# Substitutions in an antibody Fv against a Bacillaceae PepSY domain-containing protein

Target, a PepSY domain-containing protein from Bacillaceae: MQIGTRIIYNPYTGYVLNNSLYQMEGALRDDLRPDKIEFIDLPYGYNENHFDTAIEYHVDVETKTIVVDAYIDPETGEIVYNNTAKP

Starting Fv, numbered sequentially along each chain: VH: EVQLVESGGALVQPGRSLRLSCAASGFTFSNYFMHWVRQAPGKGLEWVSGIIRTSNKAGYADSVKGRFTISRDNAKNSLYLQVNSLRAEDTALYYCVKMYIGLNYYGRAVVYFDYWGQGTLVTVSS VL: DIVMTQFPLSLPVTPGEPASISCRSSQSLQKPDRPIYLDWYLQKPGQSPQLLIYLVSNRFSGVPDRFSGSGSGTDFTLKISRVEAEDVGVYYCMQGLGRPTFGQGTRLEIK

The predicted pose of the binder on its target:
Amino acid sequence: MQIGTRIIYNPYTGYVLNNSLYQMEGALRDDLRPDKIEFIDLPYGYNENHFDTAIEYHVDVETKTIVVDAYIDPETGEIVYNNTAKP
Amino acid sequence: EVQLVESGGALVQPGRSLRLSCAASGFTFSNYFMHWVRQAPGKGLEWVSGIIRTSNKAGYADSVKGRFTISRDNAKNSLYLQVNSLRAEDTALYYCVKMYIGLNYYGRAVVYFDYWGQGTLVTVSS
Amino acid sequence: DIVMTQFPLSLPVTPGEPASISCRSSQSLQKPDRPIYLDWYLQKPGQSPQLLIYLVSNRFSGVPDRFSGSGSGTDFTLKISRVEAEDVGVYYCMQGLGRPTFGQGTRLEIK
């Protein structure tokens, strides 16, 4: 039985709290200390189809979906930022 | 602790092929982009190829495109470089390299090469 | 590809004196609303390269505070406030905005 991934996030900002890629330097961000958390559940294999190039992402708190903010284009090697506004 | 151990380098004649391997441990291999960087004897560093979290897509330096193929096996925590049609200018120490992926204080992506293996030597000589 | 040019290529230094290494990119690495992907690596004799500075000015874990980085646009500098014997090796800048490319290296030696 294959089970997917749970994304835990700040419901006010969309900032992902359980991403192993989040290592912080400097001061701890205030949005890592919300008084409430929410989650979305991703199906098995979601990462292979949607996260294979991503280097920056968040949760859109209104649609409760993953938004990729930046990725690496594997053919050009270019770091590409999406135009989607962040909270 | 993170370890990257390369193997498969050898002395070969021009036109031959080798398969380089890199065994990874100490981190969740499938979360990271992986790269090969080479260094000709007494020379500087040259990026060769990179691969995303899956084996689906990869990038190559122009000097190796069409001759080299990068791949990965996430179940075996292994990175590979198939090096075909070898030329004298391919003589180098080949490094397996891990790319760190994180966020800075402002929530922007941070990437850099945080760990390098010891390298495996490919010598192409007649 | 973005060409990275280092100078000087050879840098003999007396222990205890400062050192400065320059790196220039063929195009600006500076983009709005994103980090500048410019890193510095040190390859000590007989060793693999190791990260010193990432994103222009951030010291990697365990790197002494005598190392500092600065710059913007196309021009970047690595400084060592007081060179020590263990600082001997070849220093490389690298850009990560596109396909990774390295400078030619700067060999730091004790004179």

All structures and binding outcomes here were predicted by computation, and none was measured in an assay.

## Round 1

The heavy chain received valine in place of Thr54, methionine in place of Leu103 and leucine in place of Arg108. The originals had touched target Glu48, the Tyr15/Tyr22/Glu56 patch and Glu56, respectively. The calculation showed no preference, so the starting Fv remained the working design. Methionine reached target Val16 and Tyr57, perhaps offsetting the loss of arginine's salt bridge.

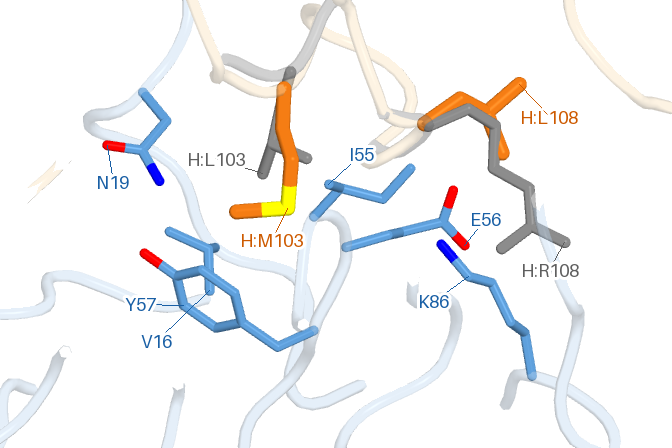
Heavy Met103 and Leu108 (orange), overlaid with the old side chains (gray), near target Val16, Glu56 and Tyr57 (blue). Only one of the repeated predictions is pictured each time, with dashes for its possible hydrogen bonds; a bond that most other predictions lack is treated as absent in the text.

## Round 2

Glycine went in place of heavy Ile52, which had packed against target Asp52, Thr53 and Pro74, and serine in place of light Gly98, which had grazed target Gly77. The variant performed comparably in silico and was not kept. Packing faded, but new hydrogen bonds from the neighboring backbone to target Asp52 may have compensated.

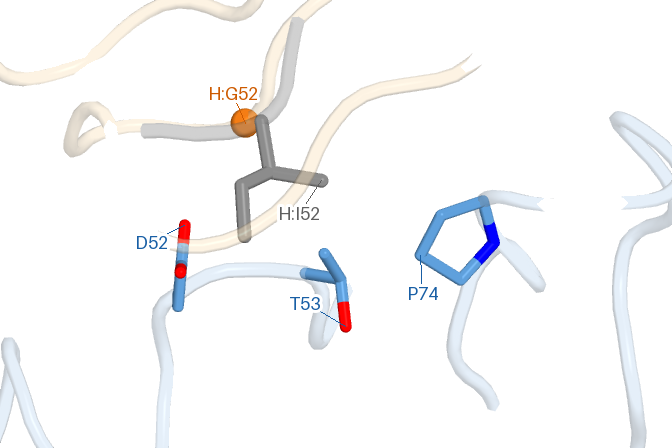
Glycine in place of heavy Ile52, beside target Asp52, Thr53 and Pro74.

## Round 3

Tryptophan was tried in place of heavy Met99, which had contacted target Ile72, with asparagine in place of heavy Ala109, which had met target Ile55 and Glu56. The calculation strongly disfavored the pair. No reliable pose emerged; either larger side chain may have caused crowding.

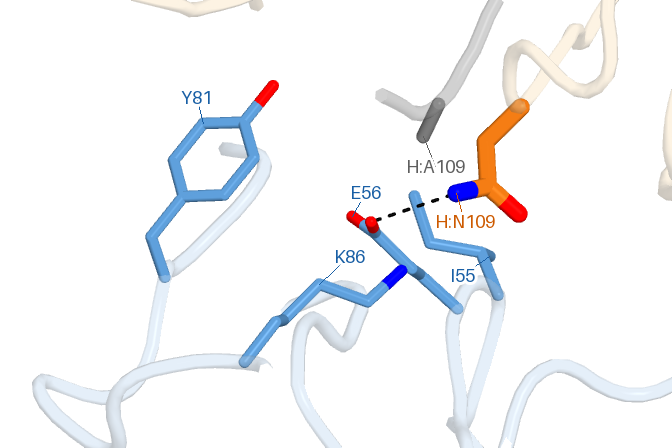
Asparagine in place of heavy Ala109, with target Ile55 and Glu56.

## Round 4

The heavy chain took leucine in place of Gly102, which had brushed target Leu21 and Ile55, and arginine in place of Ala109, which had rested on target Ile55. The variant underperformed in silico. Its placement was uncertain, but a second setback suggested limited room at heavy 109.

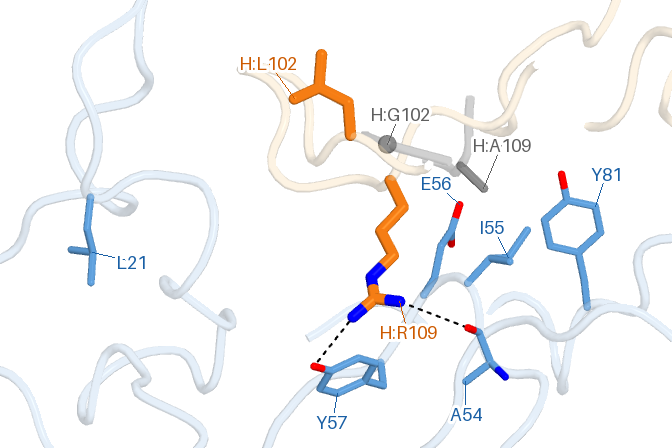
The heavy Leu102 and Arg109 substitutions, with target Leu21, Ile55 and Glu56.

## Round 5

This round put phenylalanine in place of heavy Ile101, methionine in place of heavy Leu103 and lysine in place of heavy Tyr105. Their respective target partners had included Ile55, Tyr22 and Ala27. The combination was disfavored by the calculation. Without a dependable pose, no single substitution could be blamed.

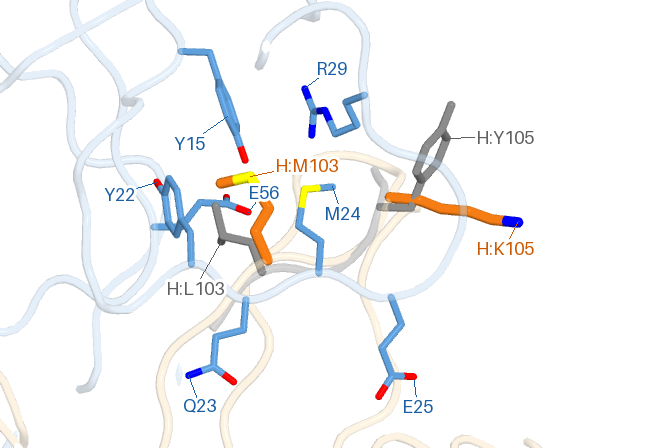
The heavy Met103 and Lys105 substitutions, with target Tyr15, Tyr22 and Arg29.

## Round 6

The heavy substitutions were methionine in place of Ile52, glycine in place of Ala58 and arginine in place of Tyr112. Isoleucine had lain against target Asp52, Thr53 and Pro74, alanine had skimmed target Pro74 and Glu75, and tyrosine had lacked a steady partner.

The modelled interface improved, and this became the working design. Flexible methionine additionally reached target Ile72, while arginine formed a salt bridge with target Glu25. Both hydrophobic packing and charge pairing plausibly helped, though neither was isolated.

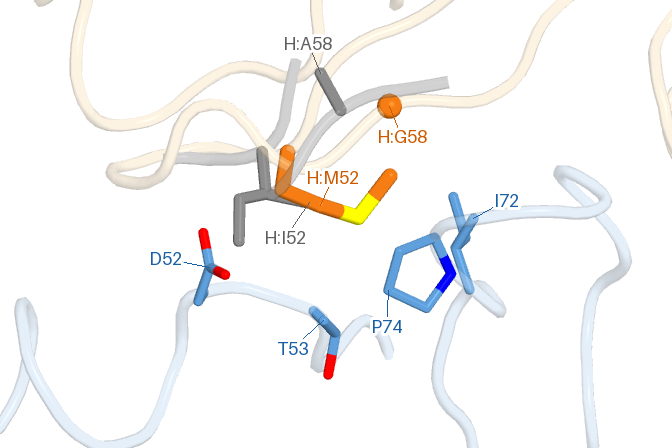
The heavy Met52 and Gly58 substitutions, near target Thr53, Ile72 and Pro74.

## Round 7

Tyrosine went in place of heavy Gly59, and glutamate in place of both heavy Tyr106 and Ala109. Glycine's backbone had hydrogen-bonded to target Pro74, the old tyrosine had grazed target Arg29, and alanine had contacted target Ile55 and Glu56. The modelled interface deteriorated. Heavy Glu109 sat near target Glu56, whose salt bridge with heavy Arg108 vanished, suggesting charge repulsion.

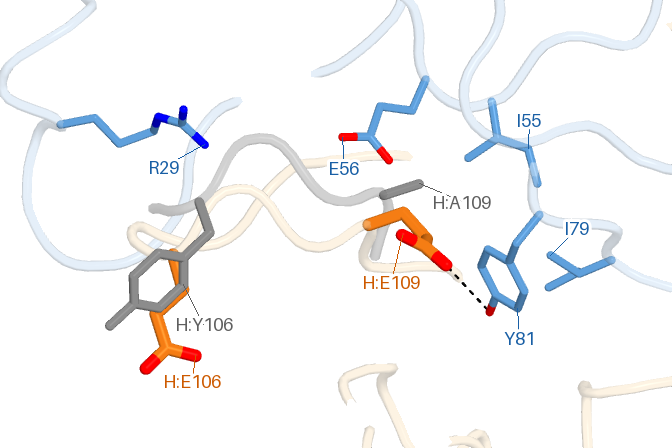
The heavy Glu106 and Glu109 substitutions, near target Arg29, Glu56 and Tyr81.

## Round 8

Leucine was tried in place of heavy Met52, which had spanned target Asp52, Thr53, Ile72 and Pro74, with valine in place of heavy Ile101, which had touched target Tyr22 and Ile55. In silico, the pair underperformed the working design. Leucine kept methionine's partners, but the shorter valine lost target Tyr22 and heavy Lys57 left target Pro74, so thinner packing was a possible cause.

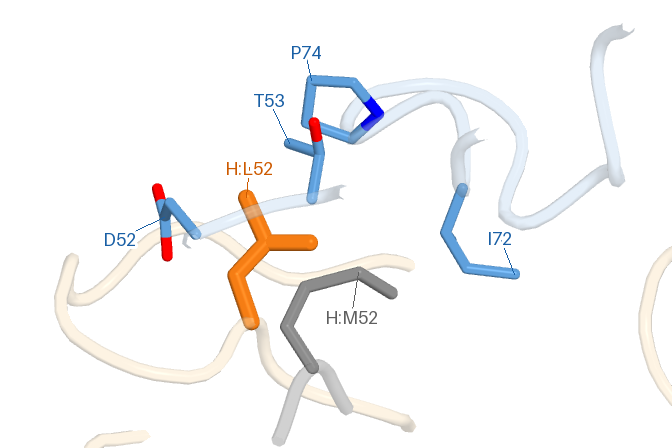
Leucine in place of heavy Met52, against target Thr53, Ile72 and Pro74.

## Round 9

Asparagine went in place of heavy Phe33, which had covered target Thr53, Ile55 and Ile72, and lysine in place of heavy Ser55, a hydrogen-bond partner of target Asp52. The calculation disfavored the result. No trustworthy pose was found, although a small polar amide would probably cover those isoleucines poorly.

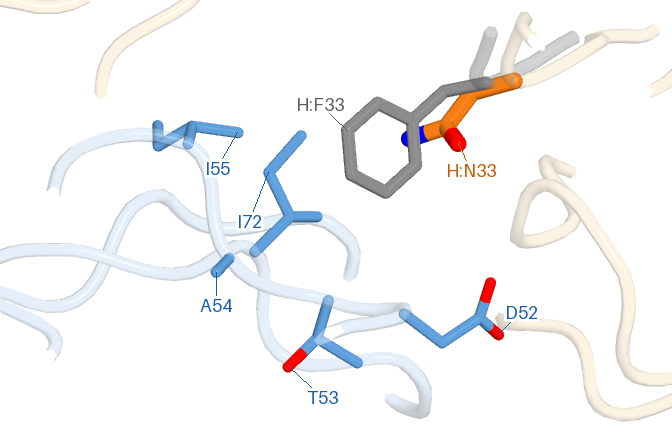
Asparagine in place of heavy Phe33, with target Thr53, Ile55 and Ile72.

## Round 10

This round combined tyrosine in place of heavy Met52, leucine in place of heavy Gly58 and valine in place of light Leu97. Methionine had packed around target Ile72 and Pro74, glycine had brushed that proline, and the old leucine's backbone had bonded to target Ile79. The variant underperformed in silico. The backbone bond survived, but tyrosine missed target Pro74 and heavy Thr54 and Ser55 lost hydrogen bonds, perhaps because added bulk disturbed their loop.

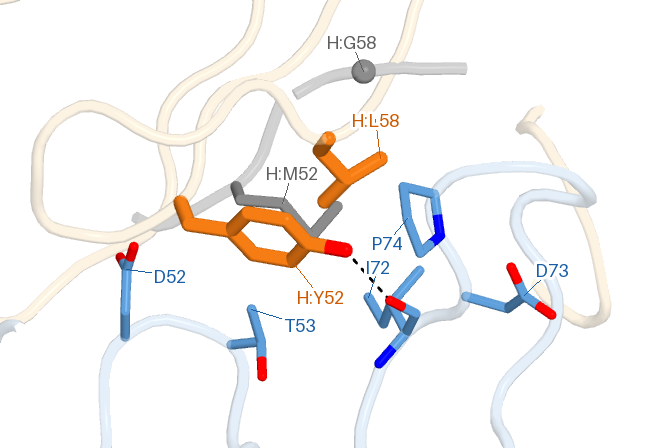
The heavy Tyr52 and Leu58 substitutions, near target Asp52, Ile72 and Pro74.

## Round 11

Phenylalanine went in place of heavy Tyr100, which had hydrogen-bonded to target Glu25, and glycine in place of heavy Tyr106, which had scarcely reached target Arg29. The pair was strongly favored by the calculation and joined the working design.

Lacking the hydroxyl, the ring rested on target Gln23. Heavy Asn31 gained a hydrogen bond to target Asn47, and heavy Arg53 packed against target Tyr22 and Phe51. Glycine's flexibility may have let the Fv settle more closely, but the two substitutions were not tested separately.

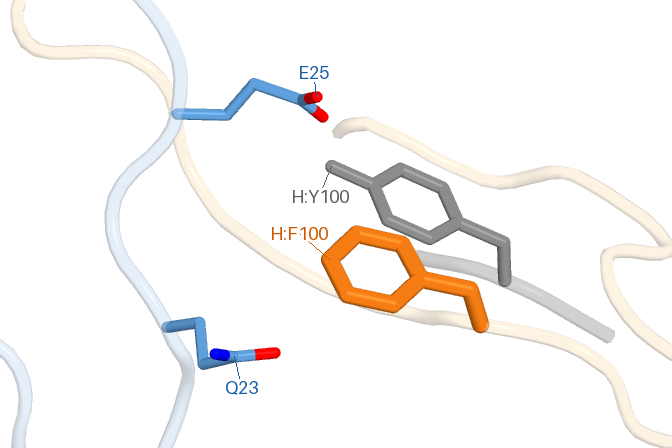
Phenylalanine in place of heavy Tyr100, beside target Gln23 and Glu25.

## Round 12

Glycine was put in place of both heavy Met52, which had covered the patch around target Ile72, and heavy Phe100, which had touched target Gln23. The modelled interface deteriorated sharply, leaving no credible pose. Since glycine at heavy 52 had been tolerated in round 2, losing the ring, or both side chains together, seemed the likelier cause.

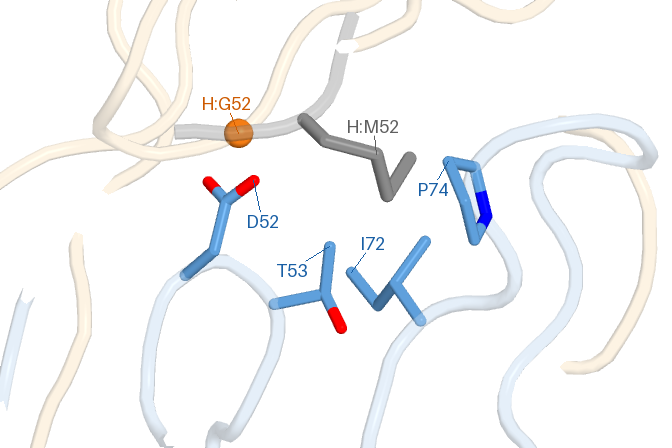
Glycine in place of heavy Met52, with target Thr53, Ile72 and Pro74.

## Round 13

Tyrosine went in place of heavy Gly58, marginally in contact with target Pro74, and serine in place of heavy Tyr105, by then nestled against target Leu17, Met24, Gly26, Ala27 and Leu28. The variant greatly underperformed in silico. The new tyrosine gained no partners and serine made only glancing contact, pointing to the loss of broad aromatic packing.

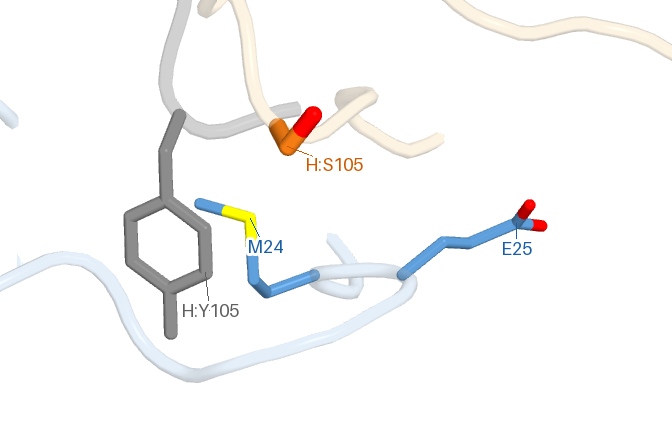
Serine in place of heavy Tyr105, overlaid near target Met24 and Glu25.

## Round 14

The heavy chain took arginine in place of Tyr105, which had covered the patch around target Met24, and tyrosine in place of Arg112, the salt-bridge partner of target Glu25. The calculation heavily disfavored this exchange. The new arginine packed only against target Ala27 and the salt bridge disappeared; either loss could have mattered.

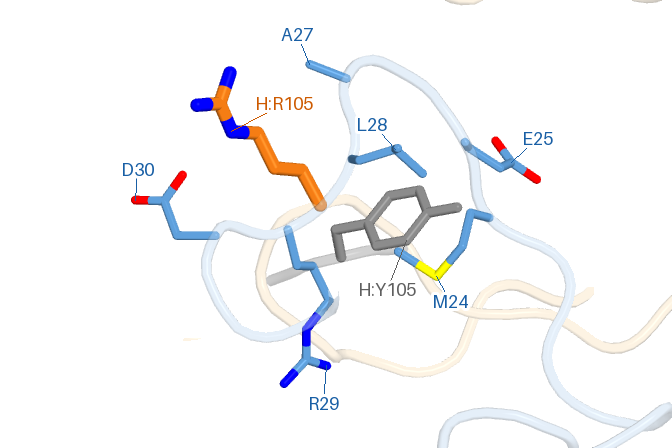
Arginine in place of heavy Tyr105, overlaid near target Met24, Ala27 and Leu28.

## Round 15

Aspartate was tried in place of heavy Gly106, which had skimmed target Tyr15 and Leu32, with serine in place of light Arg34, which had engaged target Glu56 and Tyr81. The modelled interface deteriorated markedly. Serine kept the tyrosine contact but lost the salt bridge, and aspartate may have restricted the heavy loop's shape.

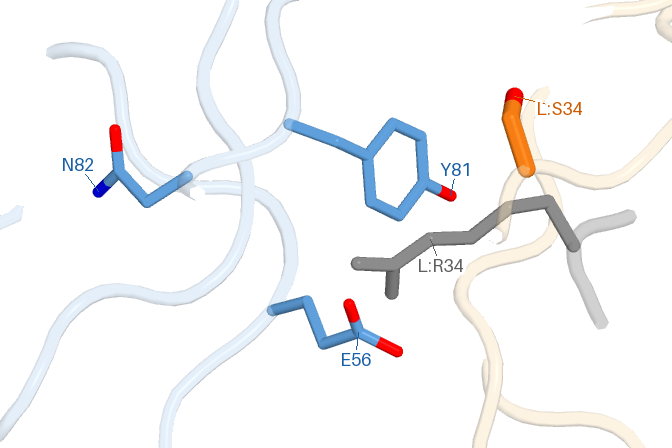
Serine in place of light Arg34, near target Glu56 and Tyr81.

## Round 16

Tyrosine went in place of both heavy Val110, which had leaned on target Glu25, and light Gly96, which had grazed target Ile79. The design underperformed in silico. The tyrosines hydrogen-bonded to target Glu25 and Gly77, but the pose shifted, perhaps to accommodate their bulk, and heavy Arg53 lost target Tyr22.

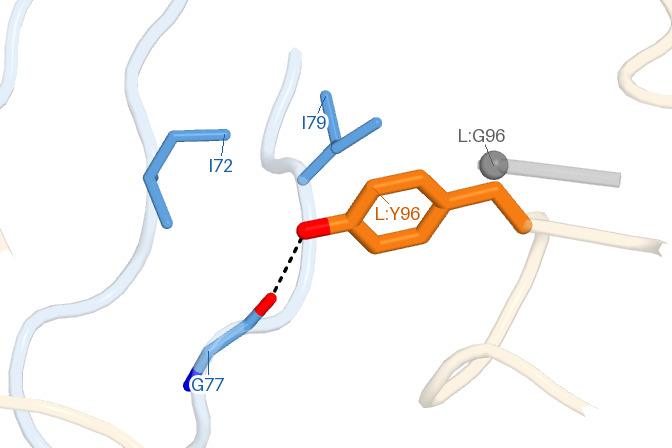
Tyrosine in place of light Gly96, beside target Gly77 and Ile79.

## Round 17

The substitutions were arginine in place of heavy Gly59, valine in place of heavy Tyr105 and threonine in place of light Arg99. The originals had respectively brushed target Pro74, covered the target Met24 patch and contacted target Thr76 and Gly77. The set was strongly disfavored by the calculation. Heavy Arg59 gained contacts around target Thr76 as light 99 lost them, while valine retained only target Gly26 and Ala27, again suggesting that the ring mattered.

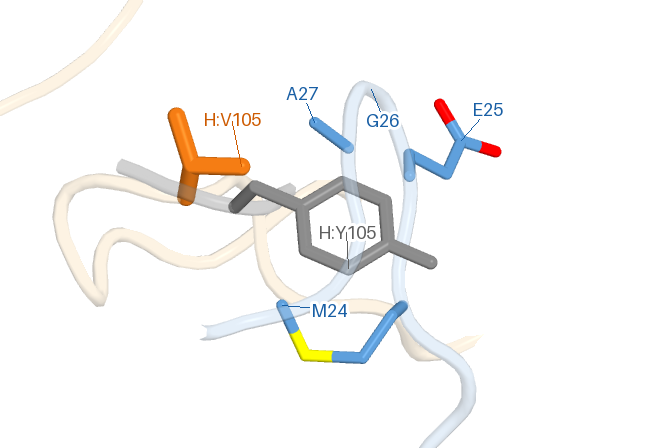
Valine in place of heavy Tyr105, overlaid near target Met24, Gly26 and Ala27.

## Round 18

Lysine went in place of heavy Ser55, tryptophan in place of heavy Gly58 and asparagine in place of light Arg99. Serine had bonded to target Asp52, glycine had grazed target Pro74, and arginine had touched target Thr76 and Gly77. The modelled interface held level, and the substitutions were not kept. Serine's side-chain bond was lost, possibly balanced by tryptophan packing against target Ile72 and heavy Asn56 bonding to target Asp52.

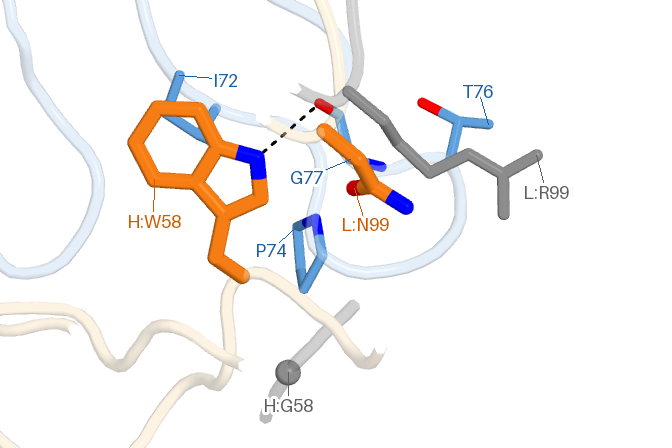
The light Asn99 and heavy Trp58 substitutions, near target Ile72, Thr76 and Gly77.

## What the predictions favored

The best design came from round 11 and far outperformed the starting Fv in silico, carrying heavy Met52, Gly58, Phe100, Gly106 and Arg112.

Final Fv: VH: EVQLVESGGALVQPGRSLRLSCAASGFTFSNYFMHWVRQAPGKGLEWVSGIMRTSNKGGYADSVKGRFTISRDNAKNSLYLQVNSLRAEDTALYYCVKMFIGLNYGGRAVVRFDYWGQGTLVTVSS VL: DIVMTQFPLSLPVTPGEPASISCRSSQSLQKPDRPIYLDWYLQKPGQSPQLLIYLVSNRFSGVPDRFSGSGSGTDFTLKISRVEAEDVGVYYCMQGLGRPTFGQGTRLEIK

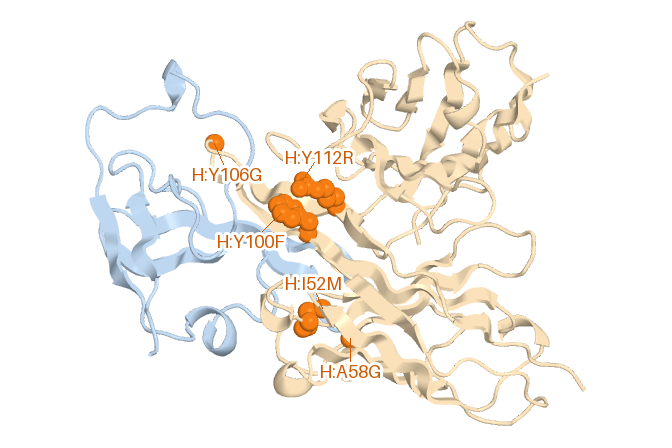
The final complex, with the target pale blue, the binder pale orange and substituted side chains as orange spheres.

The predictions favored hydrophobic cover from heavy Phe33, Met52 and Ile101 over target Ile55 and Ile72, and aromatic rings at heavy 100 and 105 against the target loop from Gln23 to Leu28, with glycine at heavy 106. Arginines suited the acidic sites: heavy 112 at target Glu25, and heavy 108 and light 34 at target Glu56. Heavy Arg53, Thr54 and Ser55 supplied hydrogen bonds around target Asp52.

Although substitutions were always tested in groups, the calculation consistently disfavored variants that enlarged heavy Ala109 or removed the ring at heavy 33, 100 or 105. Added bulk often made new contacts at the cost of existing ones, without improving predicted binding.